# Substitutions in a minibinder against a fungal glutathione peroxidase

The starting design was a 68-residue minibinder that laid its second and third helices against a fungal glutathione peroxidase.

Target sequence, possibly one domain of the protein: MFSYIQTSLFSRTSPTLFSWFTTTASSSTPSQAQLISMAAKDIVEKAISENKIAIFSKSWCPYCKKAKTLLSQEYDAQTVVFELDEREDGGAIQNYLLERDGQRTVPNIFIGQKHIGGCDDVFTKHKKGEIAALLK

Starting binder: MIELIKRLYRRLRPSRRASPRARRAFYKLFYRIYYYLGGGYDPEFDEEMEEHMQEVEEEERAYRAAAQ

A model of the two together, with the target as the first chain:
Amino acid sequence: MFSYIQTSLFSRTSPTLFSWFTTTASSSTPSQAQLISMAAKDIVEKAISENKIAIFSKSWCPYCKKAKTLLSQEYDAQTVVFELDEREDGGAIQNYLLERDGQRTVPNIFIGQKHIGGCDDVFTKHKKGEIAALLK
Amino acid sequence: MIELIKRLYRRLRPSRRASPRARRAFYKLFYRIYYYLGGGYDPEFDEEMEEHMQEVEEEERAYRAAAQ
């Protein structure tokens, strides 16, 4: 039983007679916006995979300071911090994090490659003693 | 007291016609006041503030990119 007629040949328009098609013909080079977005994904996934704690932060944010202070004082774990307000790619990183895990807010915290959440979430897990297990 | 602070935020929030620098300064100052008064437990309001801050940050980045 055939499920489909394959019509992929109709989607191949050999002649590019429309000027719209010729003006929209892209080079194989990604745009600057695409390069920034691809780099943001690489930065985030590398930070999460290579560190026990990854904190995406803004330097002026008191909740970010509170979370960073807790984690640095209570746990001796390899930690990376990204101050998104001090980076040119900070907006792209924040947008990627929103698409990735649904969290727009900072601090945005990862422990043991798991998305923990914000300041409240980290304090809650700390009080429950759950962070040490995540750091194994 | 926190509900009064949220109402004040919505009442005093600068319009989009205000400069991005002025809007950013307002949101940073308000975040500090909100935090010192015991805020940070309302996910809906926290998301609202972050969205407004992101809008301003995107406008500032776009301005800098166009000026290069």

All structures here, and all gains, losses and ties, were computed rather than measured.

On binder helix 2, K28 and Y31 lay against target W60, while Y31 and Y35 between them covered target P62, Y63 and K66. The following loop reached target Y63 and D120. On helix 3, binder M53 also met target W60, and binder E47, E51 and Q54 gathered around target R104. Binder E50 and E57 formed salt bridges with target K58, binder R61 hydrogen-bonded to the backbone of target L84, and binder R64 paired with target E88.

Each mutant was built on the best design so far, the incumbent, and compared with it.

## D46→R

The first mutant, D46→R, was predicted to bind more tightly than the starting design. The helix 3 aspartate had only grazed target T105, whereas the longer arginine lay against target Y63 and hydrogen-bonded to the backbone of target V106. Binder E57 also gained a hydrogen bond to target W60. These additions apparently outweighed the loss of the binder loop's contacts with target Y63 and D120, and R46 was kept.

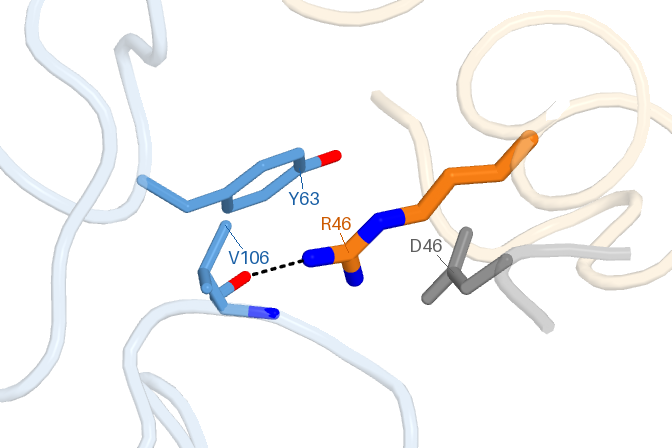
D46→R beside target Y63 and V106, with the old side chain gray, the new one orange and target residues blue. The close-ups each come from a single predicted structure, whose polar contacts are dashed; some don't hold up in repeat predictions, and the text doesn't count them.

## M53→W/R61→M

M53→W/R61→M came out as a far looser binder in the prediction. Binder M53 had rested on target W60, while R61 had bonded to the target backbone at L84 and R87. Methionine cannot donate those hydrogen bonds, and tryptophan may have been too bulky, but there was no reliable pose to inspect. Both were dropped.

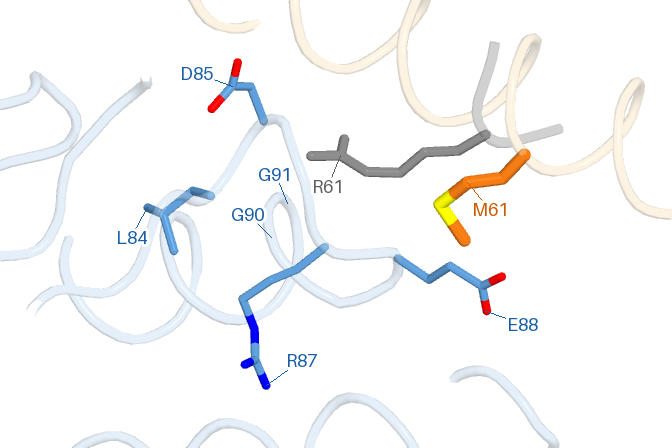
R61→M with target L84, R87, E88 and G90.

## R61→N

With R61→N alone, predicted binding deteriorated sharply, and the binder could not be placed with confidence. Asparagine can donate hydrogen bonds, but it is short and neutral, so arginine's reach or charge probably mattered at the target backbone around L84 and R87. R61 stayed.

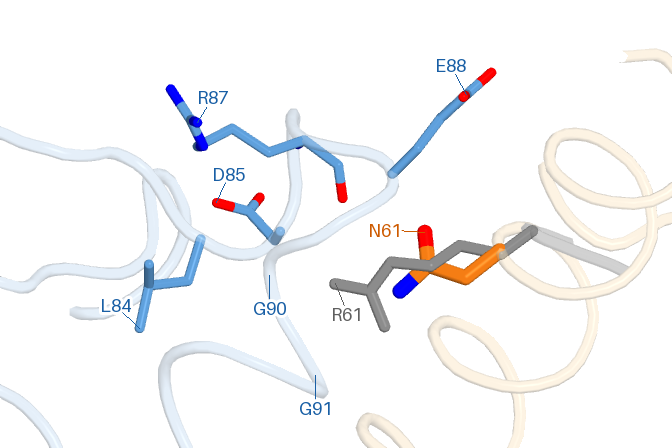
R61→N near target L84, D85, R87 and E88.

## E50→M

Next was E50→M, modelled as a looser binder than the incumbent and discarded. The helix 3 glutamate had only brushed target W60 and T105, and methionine packed against target K58, R104 and T105. However, the hydrogen bonds from binder R46 to target V106 and binder E57 to target W60 disappeared. Extra packing seemingly did not repay lost polar contacts.

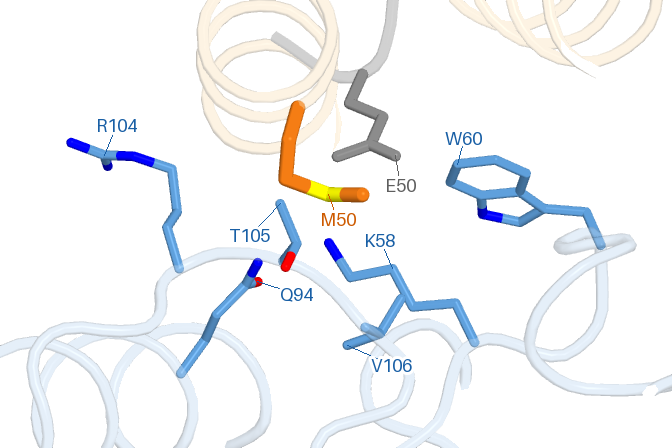
E50→M among target K58, W60, R104 and T105.

## Y31→F/E57→D

For Y31→F/E57→D, the computed verdict was much looser binding, and no dependable pose emerged. Binder Y31 had touched target W60, P62 and Y63, while E57 had held target K58 and W60 through polar bonds. A shorter acid might fall short of those partners, although this pair could not separate that from the missing hydroxyl. The incumbent stood.

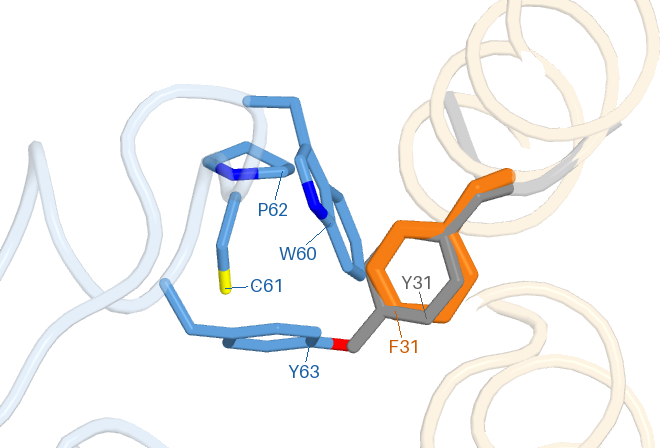
Y31→F laid onto the earlier design's pose, with target W60, C61, P62 and Y63.

## Y35→W/R61→Y

Expected binding fell steeply with Y35→W/R61→Y, which was rejected. Binder Y35 had sat on target P62 and Y63, where a larger ring may not fit, and tyrosine is an unlikely stand-in for R61's bonds to the target backbone. Without a trustworthy pose, both explanations remained guesses.

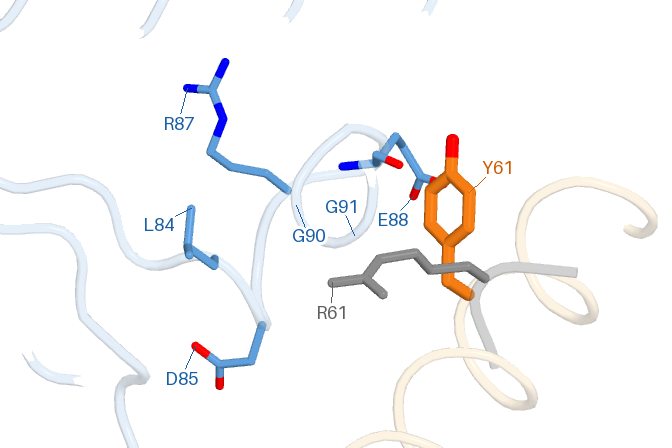
R61→Y laid onto the earlier design's pose, with target L84, R87, E88 and G90.

## Y34→E/E50→Q

The Y34→E/E50→Q mutant was predicted to be a far tighter binder than the incumbent. Both old side chains had made only glancing contact. On helix 2, E34 now packed against target Y63 and hydrogen-bonded to it. On helix 3, Q50 lay on target T105 and bonded to the backbone of target V106, plausibly helped by an amide's ability to donate as well as accept.

Binder R46 gave up its own bond to V106 and formed a salt bridge with target D120. Both substitutions were carried forward, with the credit shared.

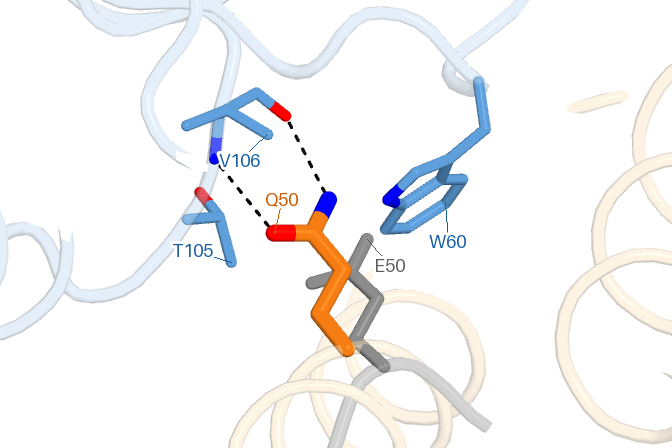
E50→Q with target W60, T105 and V106.

## Y35→F/E57→Q

Y35→F/E57→Q came out far looser in the modelling and was set aside with no credible pose. Binder Y35 had covered target P62, Y63 and K66, and phenylalanine retains its ring. Glutamine removes the charge behind E57's salt bridge to target K58, making it the likelier, though unproven, cause.

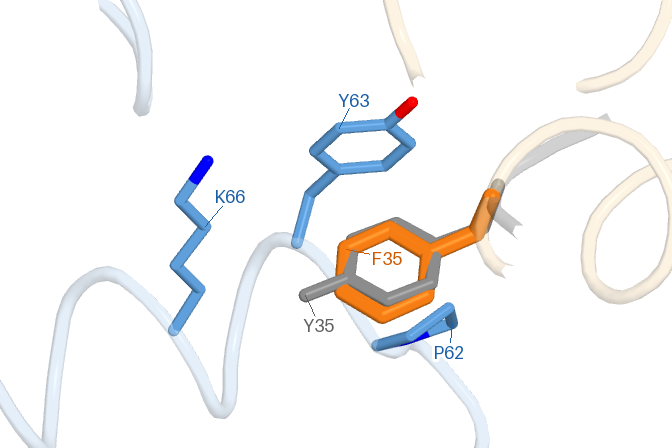
Y35→F with target P62, Y63 and K66.

## R46→E/E57→D

Under R46→E/E57→D, computed binding deteriorated greatly. Binder E46 still touched target Y63, but the salt bridge to target D120 was gone, and D57 had no stable contact in place of E57's hold on target K58 and W60. Losing charge pairing at both sites probably explained the drop, and neither substitution was kept.

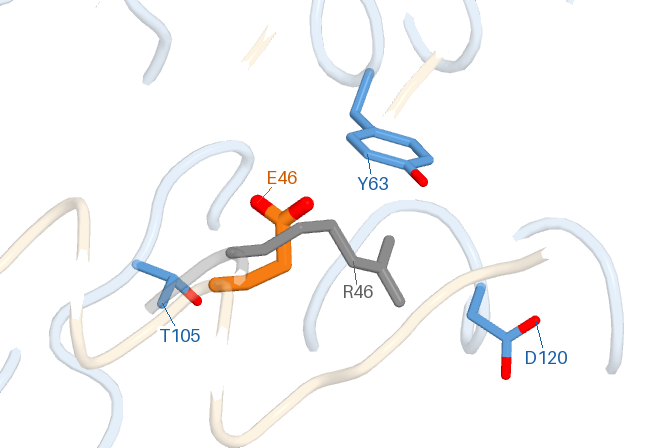
R46→E with target Y63, T105 and D120.

## E34→Y/H52→D

The combination E34→Y/H52→D gave a much looser predicted binder and was dropped. Restoring tyrosine at binder position 34 traded a hydrogen bond and packing with target Y63 for a faint touch. Binder position 52 had no lasting target contact either way. That pointed toward E34 being valuable, although aspartate, a poor helix former, could also have unsettled helix 3.

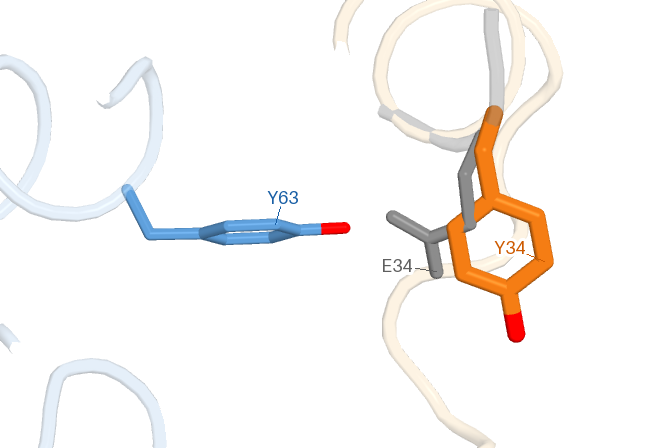
E34→Y beside target Y63.

## Y31→F/Y35→F

For Y31→F/Y35→F, the prediction was tighter binding, and this mutant became the incumbent. Binder F35 retained contact with target P62, Y63 and K66, while F31 kept target W60 but let go of P62 and Y63. No new contact explained the gain, though less polar rings may suit this largely hydrophobic patch. Each substitution had earlier fared badly alongside a change to binder E57, which cast further suspicion on altering that glutamate.

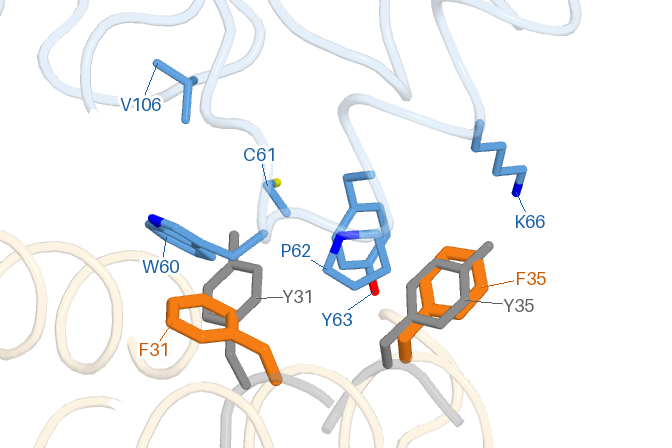
Y31→F/Y35→F with target W60, P62, Y63 and K66.

## Q54→N

With Q54→N, modelled binding persisted about unchanged. In the incumbent, this helix 3 glutamine only skimmed target K58 and Q94, whereas asparagine hydrogen-bonded to both. Such bonds may gain little when they merely replace bonds to water. Q54 was retained.

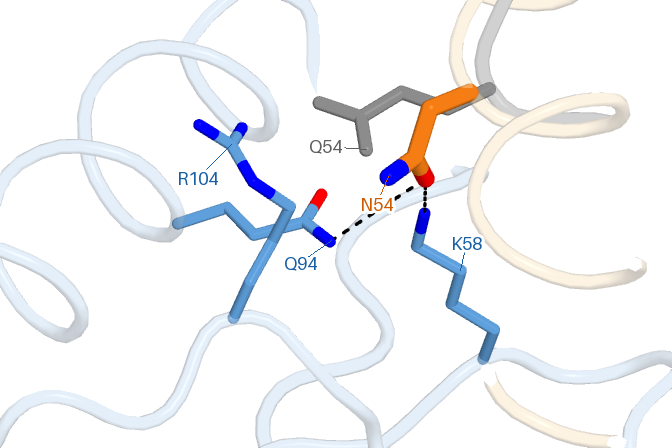
Q54→N with target K58, Q94 and R104.

## Q50→H/R61→E

Q50→H/R61→E produced a binder expected to be far looser than the incumbent. Binder H50 stayed on target T105 but lacked the backbone bond to target V106. Binder E61 lost the bonds to target L84 and R87 and brought a negative charge near target E88, probably an unfavorable pairing. New hydrogen bonds from binder Q54 to target N95 and R104 did not rescue the mutant.

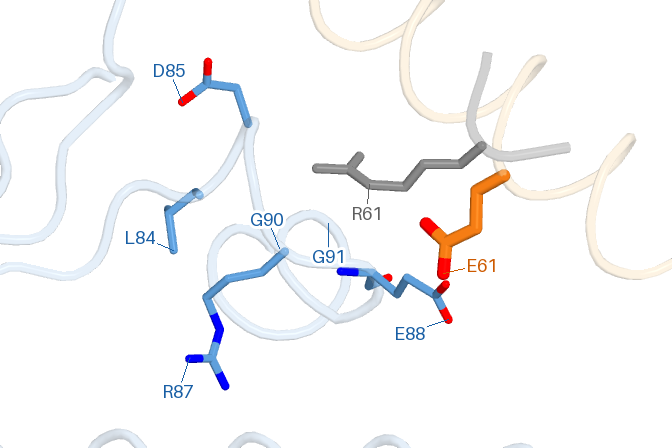
R61→E with target L84, R87, E88 and G91.

## I2→L

I2→L was computed to be on par with the incumbent and was not adopted. Neither side chain at this helix 1 position engaged the target consistently, which fit the neutral result, although binder R46 picked up a hydrogen bond to target Y63.

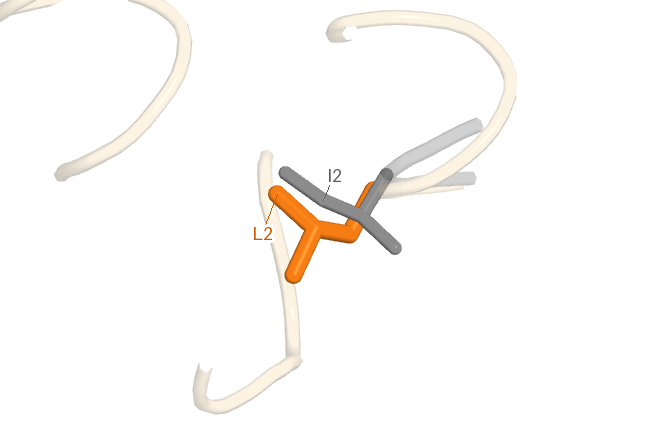
I2→L, with no target residue close enough to draw.

## R46→P/E57→D

Predicted binding dropped heavily with R46→P/E57→D, so the incumbent remained. Neither new residue held a steady contact, removing the salt bridges to target D120 and K58. The pose shifted, and binder R61 lost its bond to target L84. Proline, lacking a backbone NH, may additionally have disturbed helix 3.

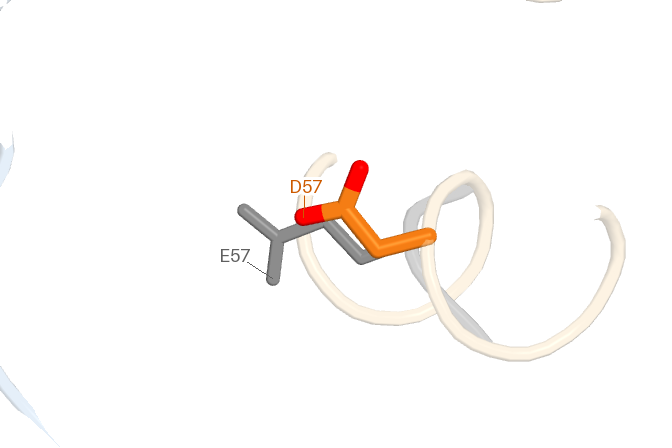
E57→D with the old binder laid onto the new pose and no target residue close enough to draw.

## K28→Y/Q50→I

The K28→Y/Q50→I mutant was modelled as far looser and was rejected, its placement uncertain. Binder K28 had lain against target W60, where tyrosine might be crowded, and isoleucine's side chain cannot reproduce Q50's hydrogen bond to target V106. Either change could have been responsible.

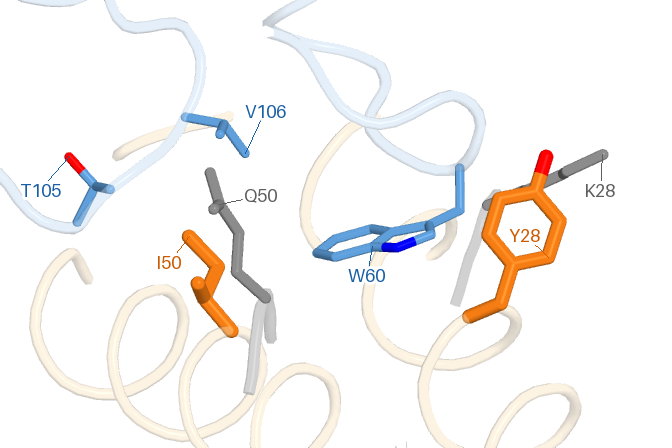
K28→Y/Q50→I with target W60, T105 and V106.

## Q54→V

The computed outcome for Q54→V was looser binding, so glutamine stayed. Valine made similarly marginal contact with target K58 and Q94 and also grazed target R104, while binder R61 came away from target G90. These small differences explained little, though valine's branched side chain may have been less comfortable in the helix or among polar neighbors.

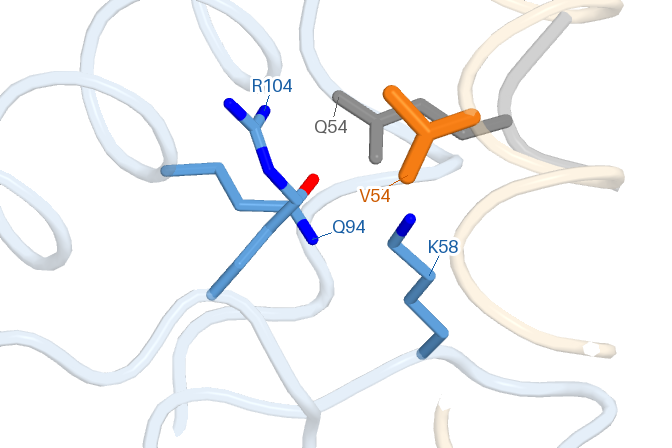
Q54→V with target K58, Q94 and R104.

## E47→A

After E47→A, expected binding held roughly steady. Packing against target T105 dwindled to a light touch, and binder E51 lost its salt bridge to target R104, suggesting that neither interaction contributed much. The substitution was not carried forward.

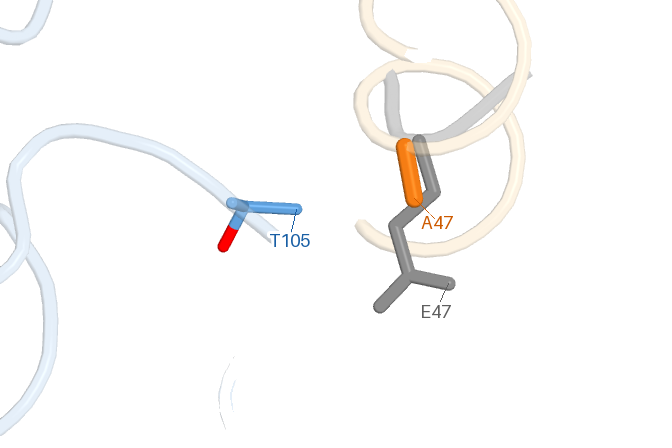
E47→A beside target T105.

## E57→D/R61→E

E57→D/R61→E yielded a far looser predicted binder and was discarded. Binder D57 scarcely reached target K58, E61 had no stable partner, and binder R64 lost its salt bridge to target E88. This end of helix 3 appeared to have lost its polar anchors.

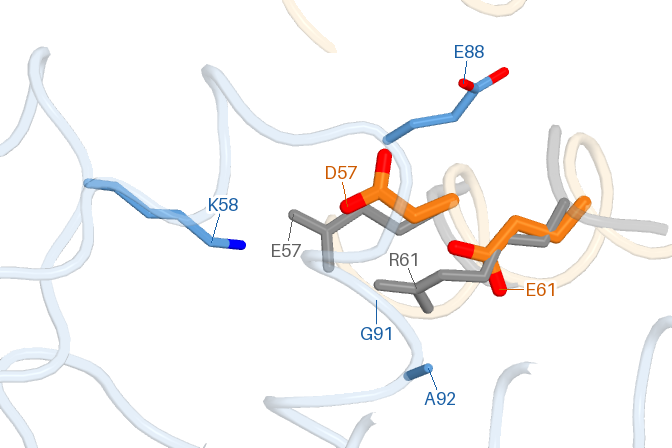
E57→D/R61→E with the old binder laid onto the new pose, showing target K58, E88, G91 and A92.

## The final design: Y31→F/Y34→E/Y35→F/D46→R/E50→Q

The best design overall was the incumbent established by Y31→F/Y35→F. It was predicted to bind far better than the start, with a confidently modelled interface.

Final binder: MIELIKRLYRRLRPSRRASPRARRAFYKLFFRIEFYLGGGYDPEFREEMQEHMQEVEEEERAYRAAAQ

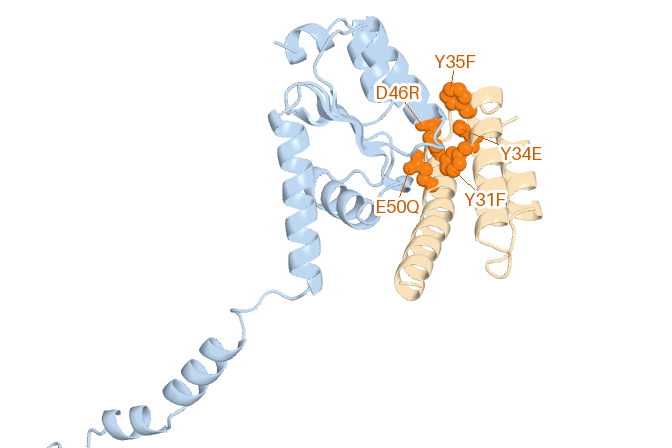
The whole final complex, with the target pale blue, the binder pale orange and side chains that differ from the start as orange spheres.

## What this target wants from a binder

On helix 2, the predictions favored phenylalanines at binder positions 31 and 35, over target W60, P62, Y63 and K66, with a glutamate at 34 to hydrogen-bond to target Y63. Binder K28 and M53 completed the cover of target W60, though neither was tested alone.

On helix 3, they favored long polar side chains: arginine at 46 for target Y63 and D120, glutamine at 50 for the target V106 backbone, glutamate at 57 for target K58 and W60, and arginine at 61 for the target backbone at L84 and R87. Single substitutions supported both arginines, while the case for the other preferences rested largely on pairs. Binder positions 2, 47 and 54 tolerated leucine, alanine and asparagine, respectively, without benefit.

The predictions argued against methionine at binder position 50, valine at 54 and, above all, replacing binder E57 or R61. Every mutant that altered either of those two was computed to bind far more weakly, even when the change was as modest as glutamate to aspartate.